Q: What is the target, and where does the binder meet it?

A: It is a bacterial (2Fe-2S)-binding protein, or possibly one domain of it. The site combines an acidic helical stretch with loops bearing arginines, a methionine and a tryptophan. Every structure here is computed, and every gain, loss or tie is an estimate, not a measurement.

Q: The target sequence is: MRTYTVEVEGFEPFAIDEGAKLALAIERAGIDISHRCGGNARCTTCRVAFLSKEPPMGAKEHDCLEEDGVLGEFRLSCQIRADRDMRVRVLMRASEQGWDPGVELEP

The starting antibody Fv is: VH: QVQLVQSGAEVKKPGASVKVSCKASGYTLTKSAMHWVRQAPGQGLEWIGKIKPKRGETHFNQKFEDRATLTVDRSTSTVYMELSSLRSEDTAVYYCAKMESKSRRYWGQGTTVTVSS VL: DIQMTQSPSSLSASVGDRVTITCRTSGNIYNELAWYQQKPGKAPKLLIYNAKNLQDAVPSRFSGSGSGTDYTLTISSLQPEDFATYYCQHYLFGIWTFGGGTKVEIK

Predicted starting complex, target first:
């Protein structure tokens, strides 16, 4: 299985398997990323900003962001499967908002 | 050239329902949520809810969840807001509005709904 | 849910005055805040988006500032056409909430 490196700004880099969900990998690395809708591209709490070249955007992510008028503002980590090294900033940490992280993420 | 054109003024009795239309043109209806906002005389702006026309998904201000219904007719590019069990407090101007992007926002001209005996 | 408190509810000012209007939120809205101007009988007009970005064709005497939970609209030198009611609005997660409004009146 090919692996890539993920760097979340302010945290130690970690490995991610090719095709693995970015939001889940960030959570498993001990970072309290929000995912209030359980990774279904509805709530936009799993926001990341890319500090490296962005991967392609899928239709579900695109439609969610476009319908709410925020296309191009951030990416949804729950809709990103690893295909490259990535450097990102987590934009909404559950602890900063006083929220539960949300519905359990699925692989 | 985005335009949101609303139906005309309505006068209703308490307990009735009202259905306001918002006809959209100049953009692809399914690419943007349609919001509804009201403003009672001398009062501020109050969000009612939104509909995403592609799938008909709706979200409401909790205050209106039990009485408000949002629907879409894609063949006529028209969104509808229905408010049931009307009270005098529902007298207001009702707006449809959309946020196409952070800087591109559009409002309908408003529809006056008067609820009186 | 994130509540918005706008102050003052009204103010009296003269042409040429510096006017400040504040908007406080109960939680971080990540600069997803707009300012609107509304004149009687008309729909609201967007002045500022994303807390500080001036809308096209809006005079430079209008500015927005703040972050997190505290935001300010400033009119550096009030003009006759600026007597209106002003609203802040957040649009976080595609959910809209408006502040209570500030009526700016002629002194």
């Amino acid at each position: 299985m090919r692996t890539y490196t993920v760097e979340v700004e302010g945290f130690e880099p970690f490995a991610i398997d090719e095709g693995a969900k970015l939001a889940l990998a960030i959570e498993r690395a001990g970072i309290d990323i929000s995912h209030r809708c359980g990774g279904n591209a509805r709530c936009t709490t799993c926001r990341v900003a890319f500090l490296s070249k962005e991967p392609p955007m899928g239709a579900k992510e695109h439609d969610c962001l476009e319908e709410d008028g925020v296309l191009g503002e951030f990416r949804l980590s729950c809709q990103i499967r690893a295909d490259r090294d990535m450097r990102v900033r987590v934009l909404m940490r559950a602890s900063e908002q006083g929220w539960d992280p949300g519905v359990e993420l699925e692989p | 050239q985005v335009q949101l054109v609303q139906s005309g003024a309505e006068v209703k009795k308490p307990g009735a329902s009202v259905k306001v239309s918002c006809k959209a043109s100049g953009y692809t209806l399914t690419k943007s949520a349609m919001h509804w906002v009201r403003q009672a005389p001398g009062q501020g702006l109050e969000w009612i809810g939104k509909i995403k026309p592609k799938r008909g998904e709706t979200h409401f201000n909790q205050k209106f969840e039990d009485r408000a219904t949002l629907t879409v007719d894609r063949s006529t590019s028209t969104v509808y807001m229905e408010l049931s069990s009307l009270r005098s407090e529902d007298t207001a101007v009702y707006y449809c509005a959309k946020m196409e992007s952070k800087s591109r926002r559009y409002w309908g001209q408003g529809t006056t709904v008067t609820v009186s005996s | 849910d994130i509540q918005m408190t706008q102050s003052p509810s009204s103010l009296s000012a003269s042409v040429g005055d510096r006017v400040t209007i504040t908007c406080r939120t109960s939680g971080n809205i990540y600069n997803e805040l707009a300012w609107y101007q509304q004149k009687p009988g008309k729909a609201p007009k967007l002045l500022i988006y994303n807390a500080k970005n001036l809308q096209d064709a809006v005079p430079s005497r209008f500015s927005g500032s703040g972050s997190g939970t505290d935001y300010t609209l400033t009119i550096s030198s009030l003009q006759p056409e600026d007597f209106a009611t002003y609203y802040c609005q957040h649009y976080l997660f595609g959910i809209w909430t408006f502040g209570g409004g500030t009526k700016v009146e002629i002194k």

How do they fit together?

A: Numbering runs sequentially along each chain. Binder residues are marked heavy or light, and unmarked residues are the target's. Heavy K50 and K52 form salt bridges with D68, heavy K54 with D63, heavy K102 with E73, and light E32 with R47. Light Y30 and F93 lie against M92. Each round is compared with the working design, the best so far.

Q: Tell me plainly whether heavy K31Y with light E32K helps or harms binding.

A: It is predicted to harm it greatly. Heavy 31 all but leaves E66. Light 32, its charge reversed, gives up R47 for a salt bridge with D68 and hydrogen bonds to the R42 and C43 backbone. The whole pose changes, so these new contacts belong to a different fit.

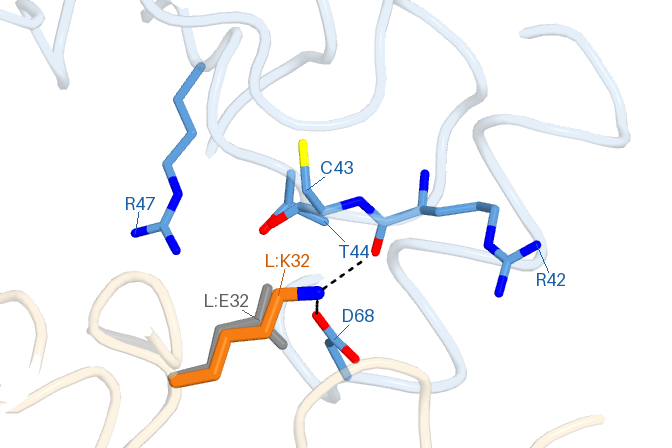
Light E32K near target R42, R47 and D68, with the old binder laid onto the new pose (old side chain gray, new orange, target blue). Dashes in these pictures mark polar contacts in a single prediction; the discussion ignores those that don't recur across predictions.

Q: Is a variant with heavy K31N, heavy K102H and light E32W a poorer binder than the working design?

A: Yes, much poorer by prediction. Heavy N31 hydrogen-bonds to E66, heavy H102 keeps a hydrogen bond to E73 but no salt bridge, and light W32 rests against R47, V70 and F74. Losing charge pairing in both chains is a plausible cause.

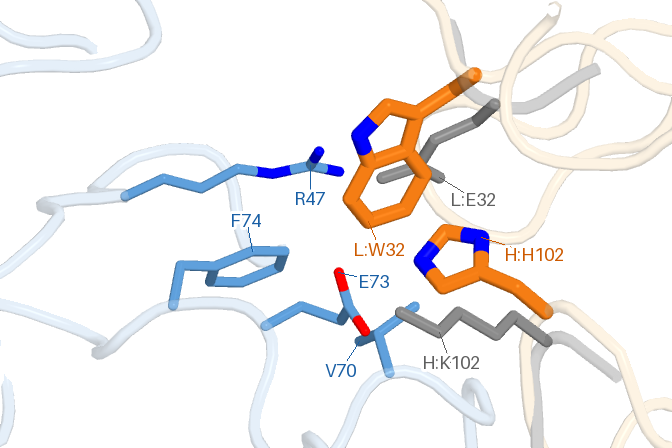
Light E32W and heavy K102H with target R47, V70, E73 and F74.

Q: Would heavy E100L with light L92E strengthen the grip?

A: No, the predicted grip is far weaker. Heavy E100 only grazes G69, and light L92 only grazes R47 and M92. The variant cannot be placed reliably, so contacts offer no explanation.

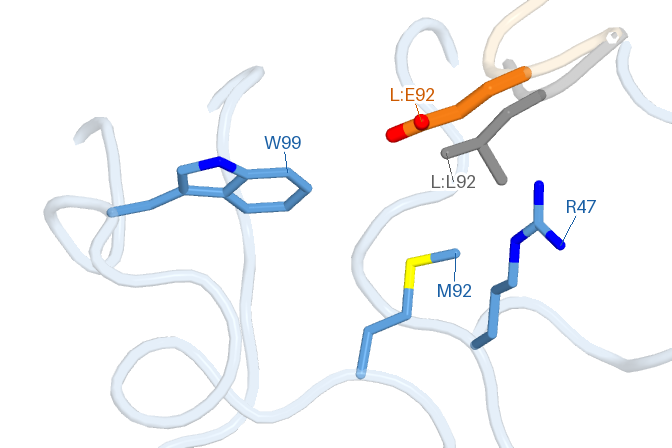
Light L92E near target R47, M92 and W99, with the variant laid onto the earlier pose.

Q: If light Y30Q and F93W go in, what happens to binding?

A: Predicted binding stays put. Light Q30 loses the tyrosine's contact with Q97 but hydrogen-bonds to the L91 backbone. Light W93 keeps T45, M92 and W99 while letting go of T44. The working design is unchanged.

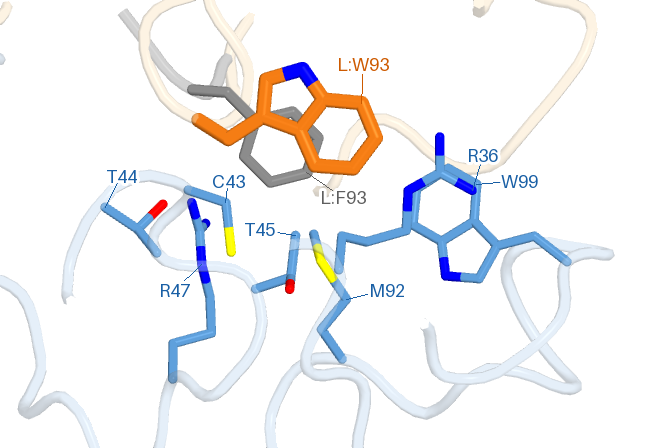
Light F93W with target T44, T45, M92 and W99.

Q: Rank heavy M99Q plus S101T against the working design.

A: They look equivalent in the predictions. Heavy Q99, in CDR-H3, turns a faint contact with G69 into a hydrogen bond to its backbone, while heavy 101 stays marginal. A new hydrogen bond may only replace one to water, and neither mutation is kept.

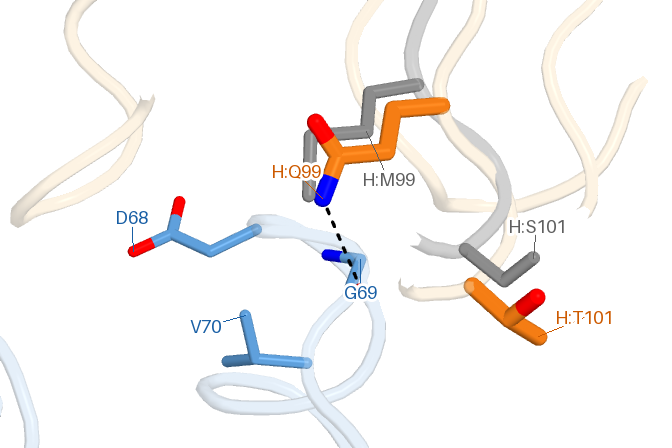
Heavy M99Q and S101T near target D68, G69 and V70.

Q: Does light Y30W help or harm?

A: Neither, really, as modelled. Tryptophan covers M92 and Q97 as tyrosine does, without the hydrogen bond to Q97. That bond seems dispensable, but tyrosine stays.

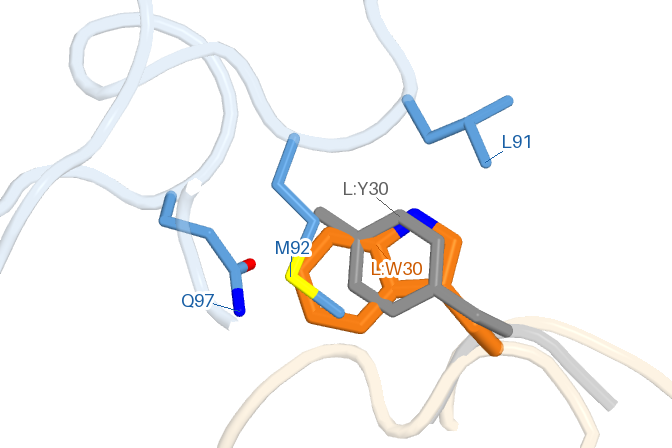
Light Y30W with target L91, M92 and Q97.

Q: Is the variant with heavy K52R and light G94V a poorer binder?

A: No, it is predicted to be better, and becomes the working design. Heavy R52, in CDR-H2, keeps the lysine's contacts with E67 and D68 and also hydrogen-bonds to the R42 backbone. Arginine's broad guanidinium group can serve several partners at once. Nearby, heavy E57 and H59 settle against R42. Light 94 only brushes D68 before and after, though this round cannot separate the two mutations.

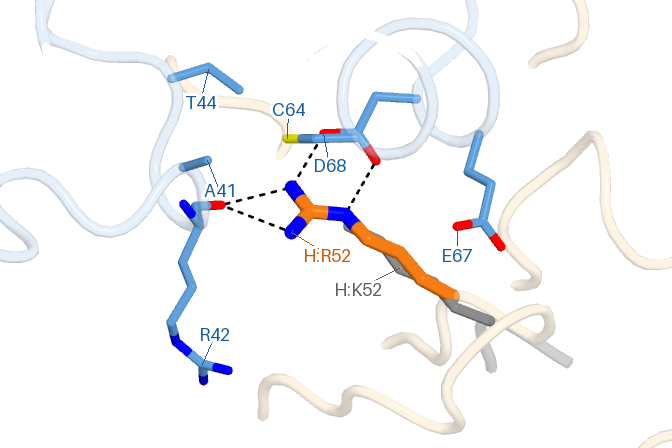
Heavy K52R with target R42, E67 and D68.

Q: Would heavy E57L with light N28F and L92F strengthen the grip?

A: No, the modelled grip weakens. Heavy L57 still touches R42 but cannot form glutamate's salt bridge. Light F28 loses a backbone hydrogen bond with E96, while light F92 adds contact with R47. Heavy R55 also loses its bridge to D63 and ends up near the like-charged K60. The lost polar contacts may outweigh the added bulk.

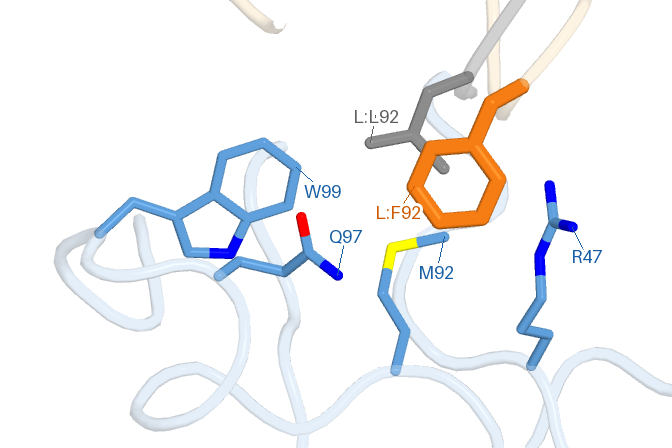
Light L92F with target R47, M92, Q97 and W99.

Q: Suppose light L92K is introduced. What happens?

A: Computed binding stays about level. Light 92 keeps its contact with M92 and hydrogen-bonds to R47 through its backbone, but puts a positive charge beside that arginine. The effects may cancel, and leucine stays.

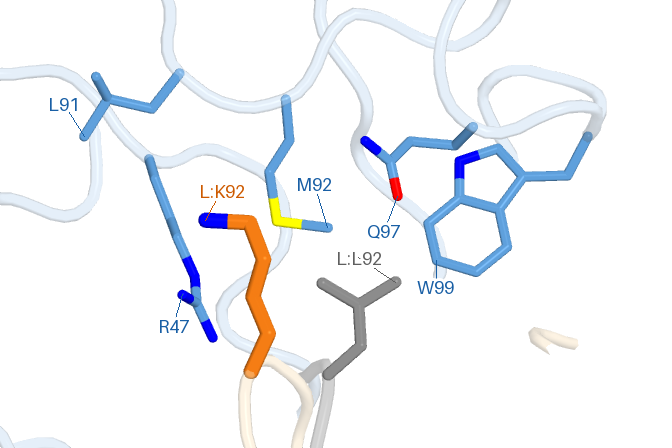
Light L92K with target R47, L91 and M92.

Q: Which binds more strongly, the working design or a variant with heavy H59I, light Y30M and light F93W?

A: The variant is predicted to be stronger, and all three mutations carry forward. Heavy 59 sits against R42 either way. Light M30 keeps M92 but drops the hydrogen bonds to E96 and Q97. Light W93, in CDR-L3, leaves M92 and spreads across R36, C43, T45 and W99. The larger ring may suit that surface, but F93W also appears in the earlier tie, so it cannot take the credit alone.

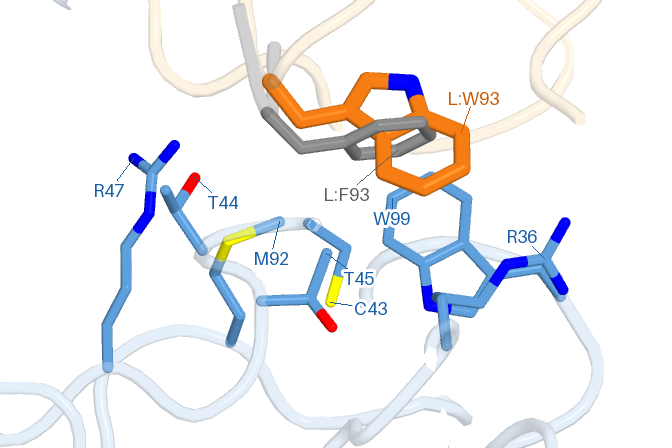
Light F93W with target R36, C43, T45 and W99.

Q: Does reverting with heavy R52K help or harm?

A: The prediction is severe harm. Lysine still bridges to D68 and touches E67, but the hydrogen bond to the R42 backbone goes, as does heavy E57's salt bridge with R42. This lone mutation suggests that arginine organizes the loop around R42, beyond supplying a charge.

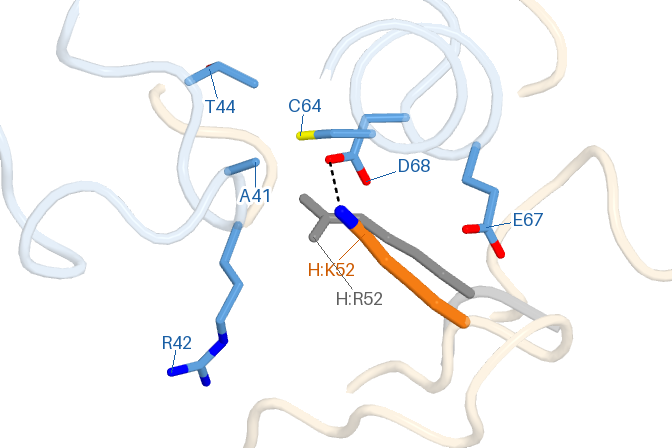
Heavy R52K with target R42, E67 and D68.

Q: Is the heavy I59H reversion a poorer binder?

A: No, it is a better one by prediction, and joins the working design. Both side chains lie against R42, so local contacts do not explain the gain. Farther off, light I2 meets Q97 and light N28 gains a hydrogen bond to E96. The earlier triple's gain therefore probably comes from its light-chain mutations.

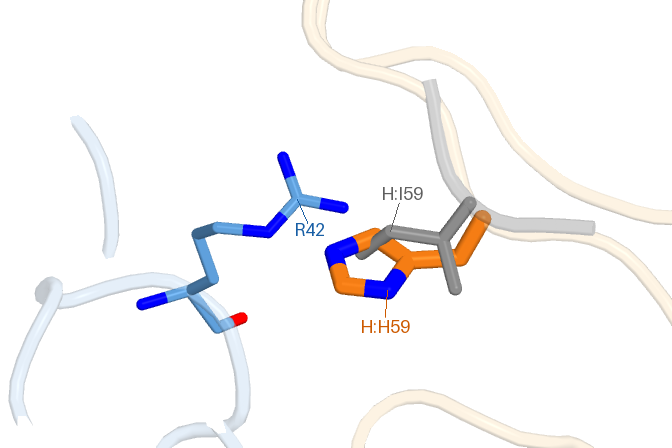
Heavy I59H with target R42.

Q: Would heavy E100Q strengthen the grip?

A: No, expected binding stays roughly where it is. Both residues only skim G69, and the charge seems to matter little. Glutamate stays.

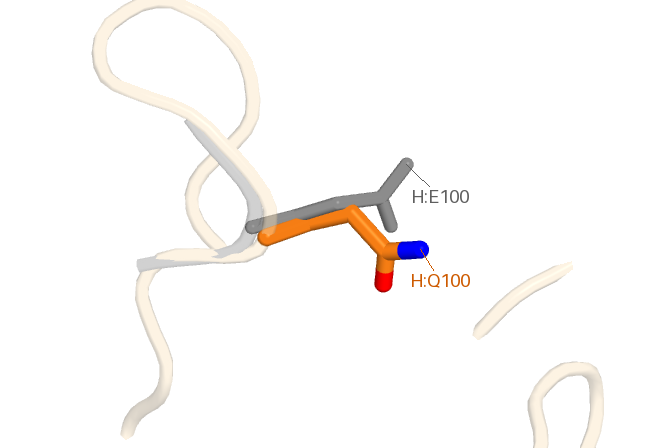
Heavy E100Q, with no target residue close enough to be drawn.

Q: What happens to binding with heavy K50V, E100F and S101I?

A: It falls sharply in the predictions. The short, uncharged heavy V50 loses the salt bridge to D68, and heavy R55 loses its bridge to D63. Heavy 100 and 101 remain at the fringe of G69, so their hydrophobic side chains find little to cover. The lost bridges are likely contributors, though no mutation is isolated.

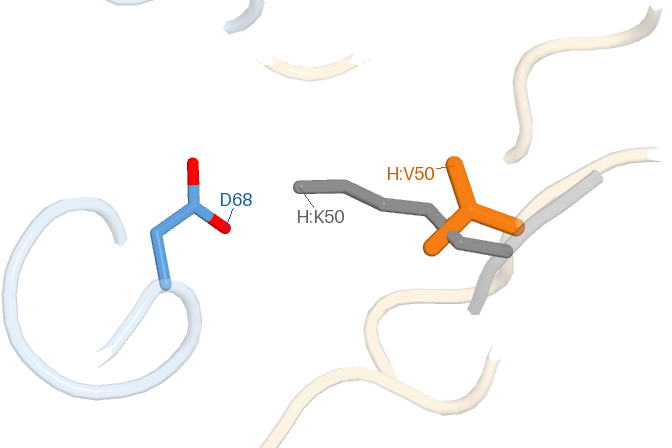
Heavy K50V with target D68.

Q: Rank heavy S32N with light L92F and V94I against the working design.

A: The working design is predicted to bind far more strongly. Heavy N32 gains a hydrogen bond to the E66 backbone, and light I94 touches C43 as valine does. Light F92 reaches Q97 but loses its backbone hydrogen bond to R47. Elsewhere, heavy R55 swaps D63 for E67, heavy T58 releases R42, and light D1 releases R36. The larger side chains may be nudging the interface out of register.

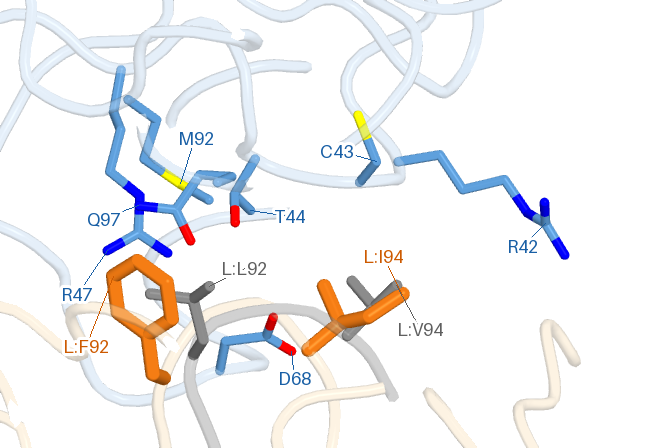
Light L92F and V94I with target C43, R47, M92 and Q97.

Q: Does heavy P53G help or harm?

A: It harms predicted binding. Proline hardly meets E67, whereas glycine hydrogen-bonds to it through the backbone. However, heavy K31 loses contact with E66, and light N28 no longer rests against E96. Proline's rigidity may help hold CDR-H2 in shape, and it stays.

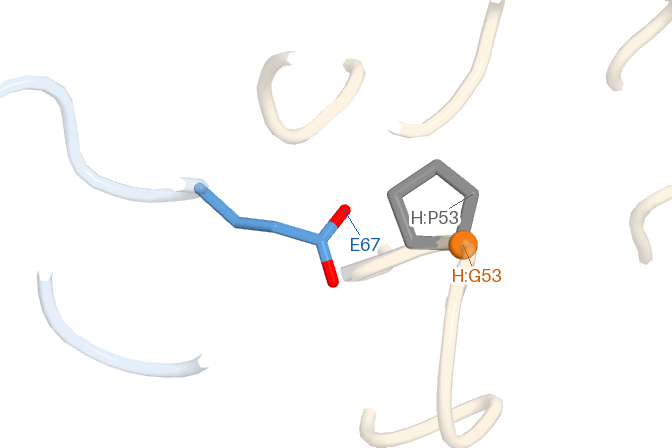
Heavy P53G with target E67.

Q: Which design is best overall?

A: The one reached with heavy I59H. It differs from the start by heavy K52R and light Y30M, F93W and G94V. It is predicted to bind far better than the start, with a confidently modelled interface.

Its sequence is: VH: QVQLVQSGAEVKKPGASVKVSCKASGYTLTKSAMHWVRQAPGQGLEWIGKIRPKRGETHFNQKFEDRATLTVDRSTSTVYMELSSLRSEDTAVYYCAKMESKSRRYWGQGTTVTVSS VL: DIQMTQSPSSLSASVGDRVTITCRTSGNIMNELAWYQQKPGKAPKLLIYNAKNLQDAVPSRFSGSGSGTDYTLTISSLQPEDFATYYCQHYLWVIWTFGGGTKVEIK

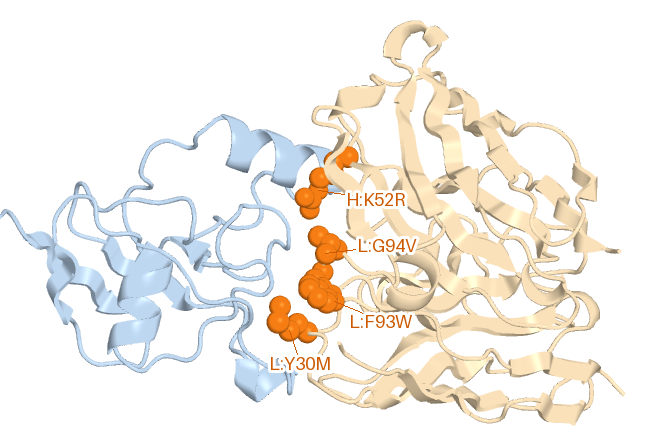
The whole final complex, with the target pale blue, the binder pale orange and side chains that differ from the start as orange spheres.

Q: What does this target want from a binder?

A: The predictions favor positive side chains facing its acidic residues: heavy K50 and R52 at D68, heavy K54 and R55 at D63, and heavy K102 at E73. The clearest preference is arginine over lysine at heavy 52, where it also reaches the R42 backbone. Around R42 they favor acidic heavy E57 and histidine over isoleucine at heavy 59, with proline kept at heavy 53.

In the light chain, they favor M30 against M92 together with the large aromatic W93 across R36, C43, T45 and W99, while N28 hydrogen-bonds to E96 and Q97. Light 30 tolerates several side chains, and the modest changes at heavy 99 to 101 make little difference.

Avoid giving up salt bridges for hydrophobic bulk, replacing light E32, or putting phenylalanine at light 92, although those warnings all rest on combined mutations. An extra hydrogen bond is no guarantee of better predicted binding, especially when contacts elsewhere slip.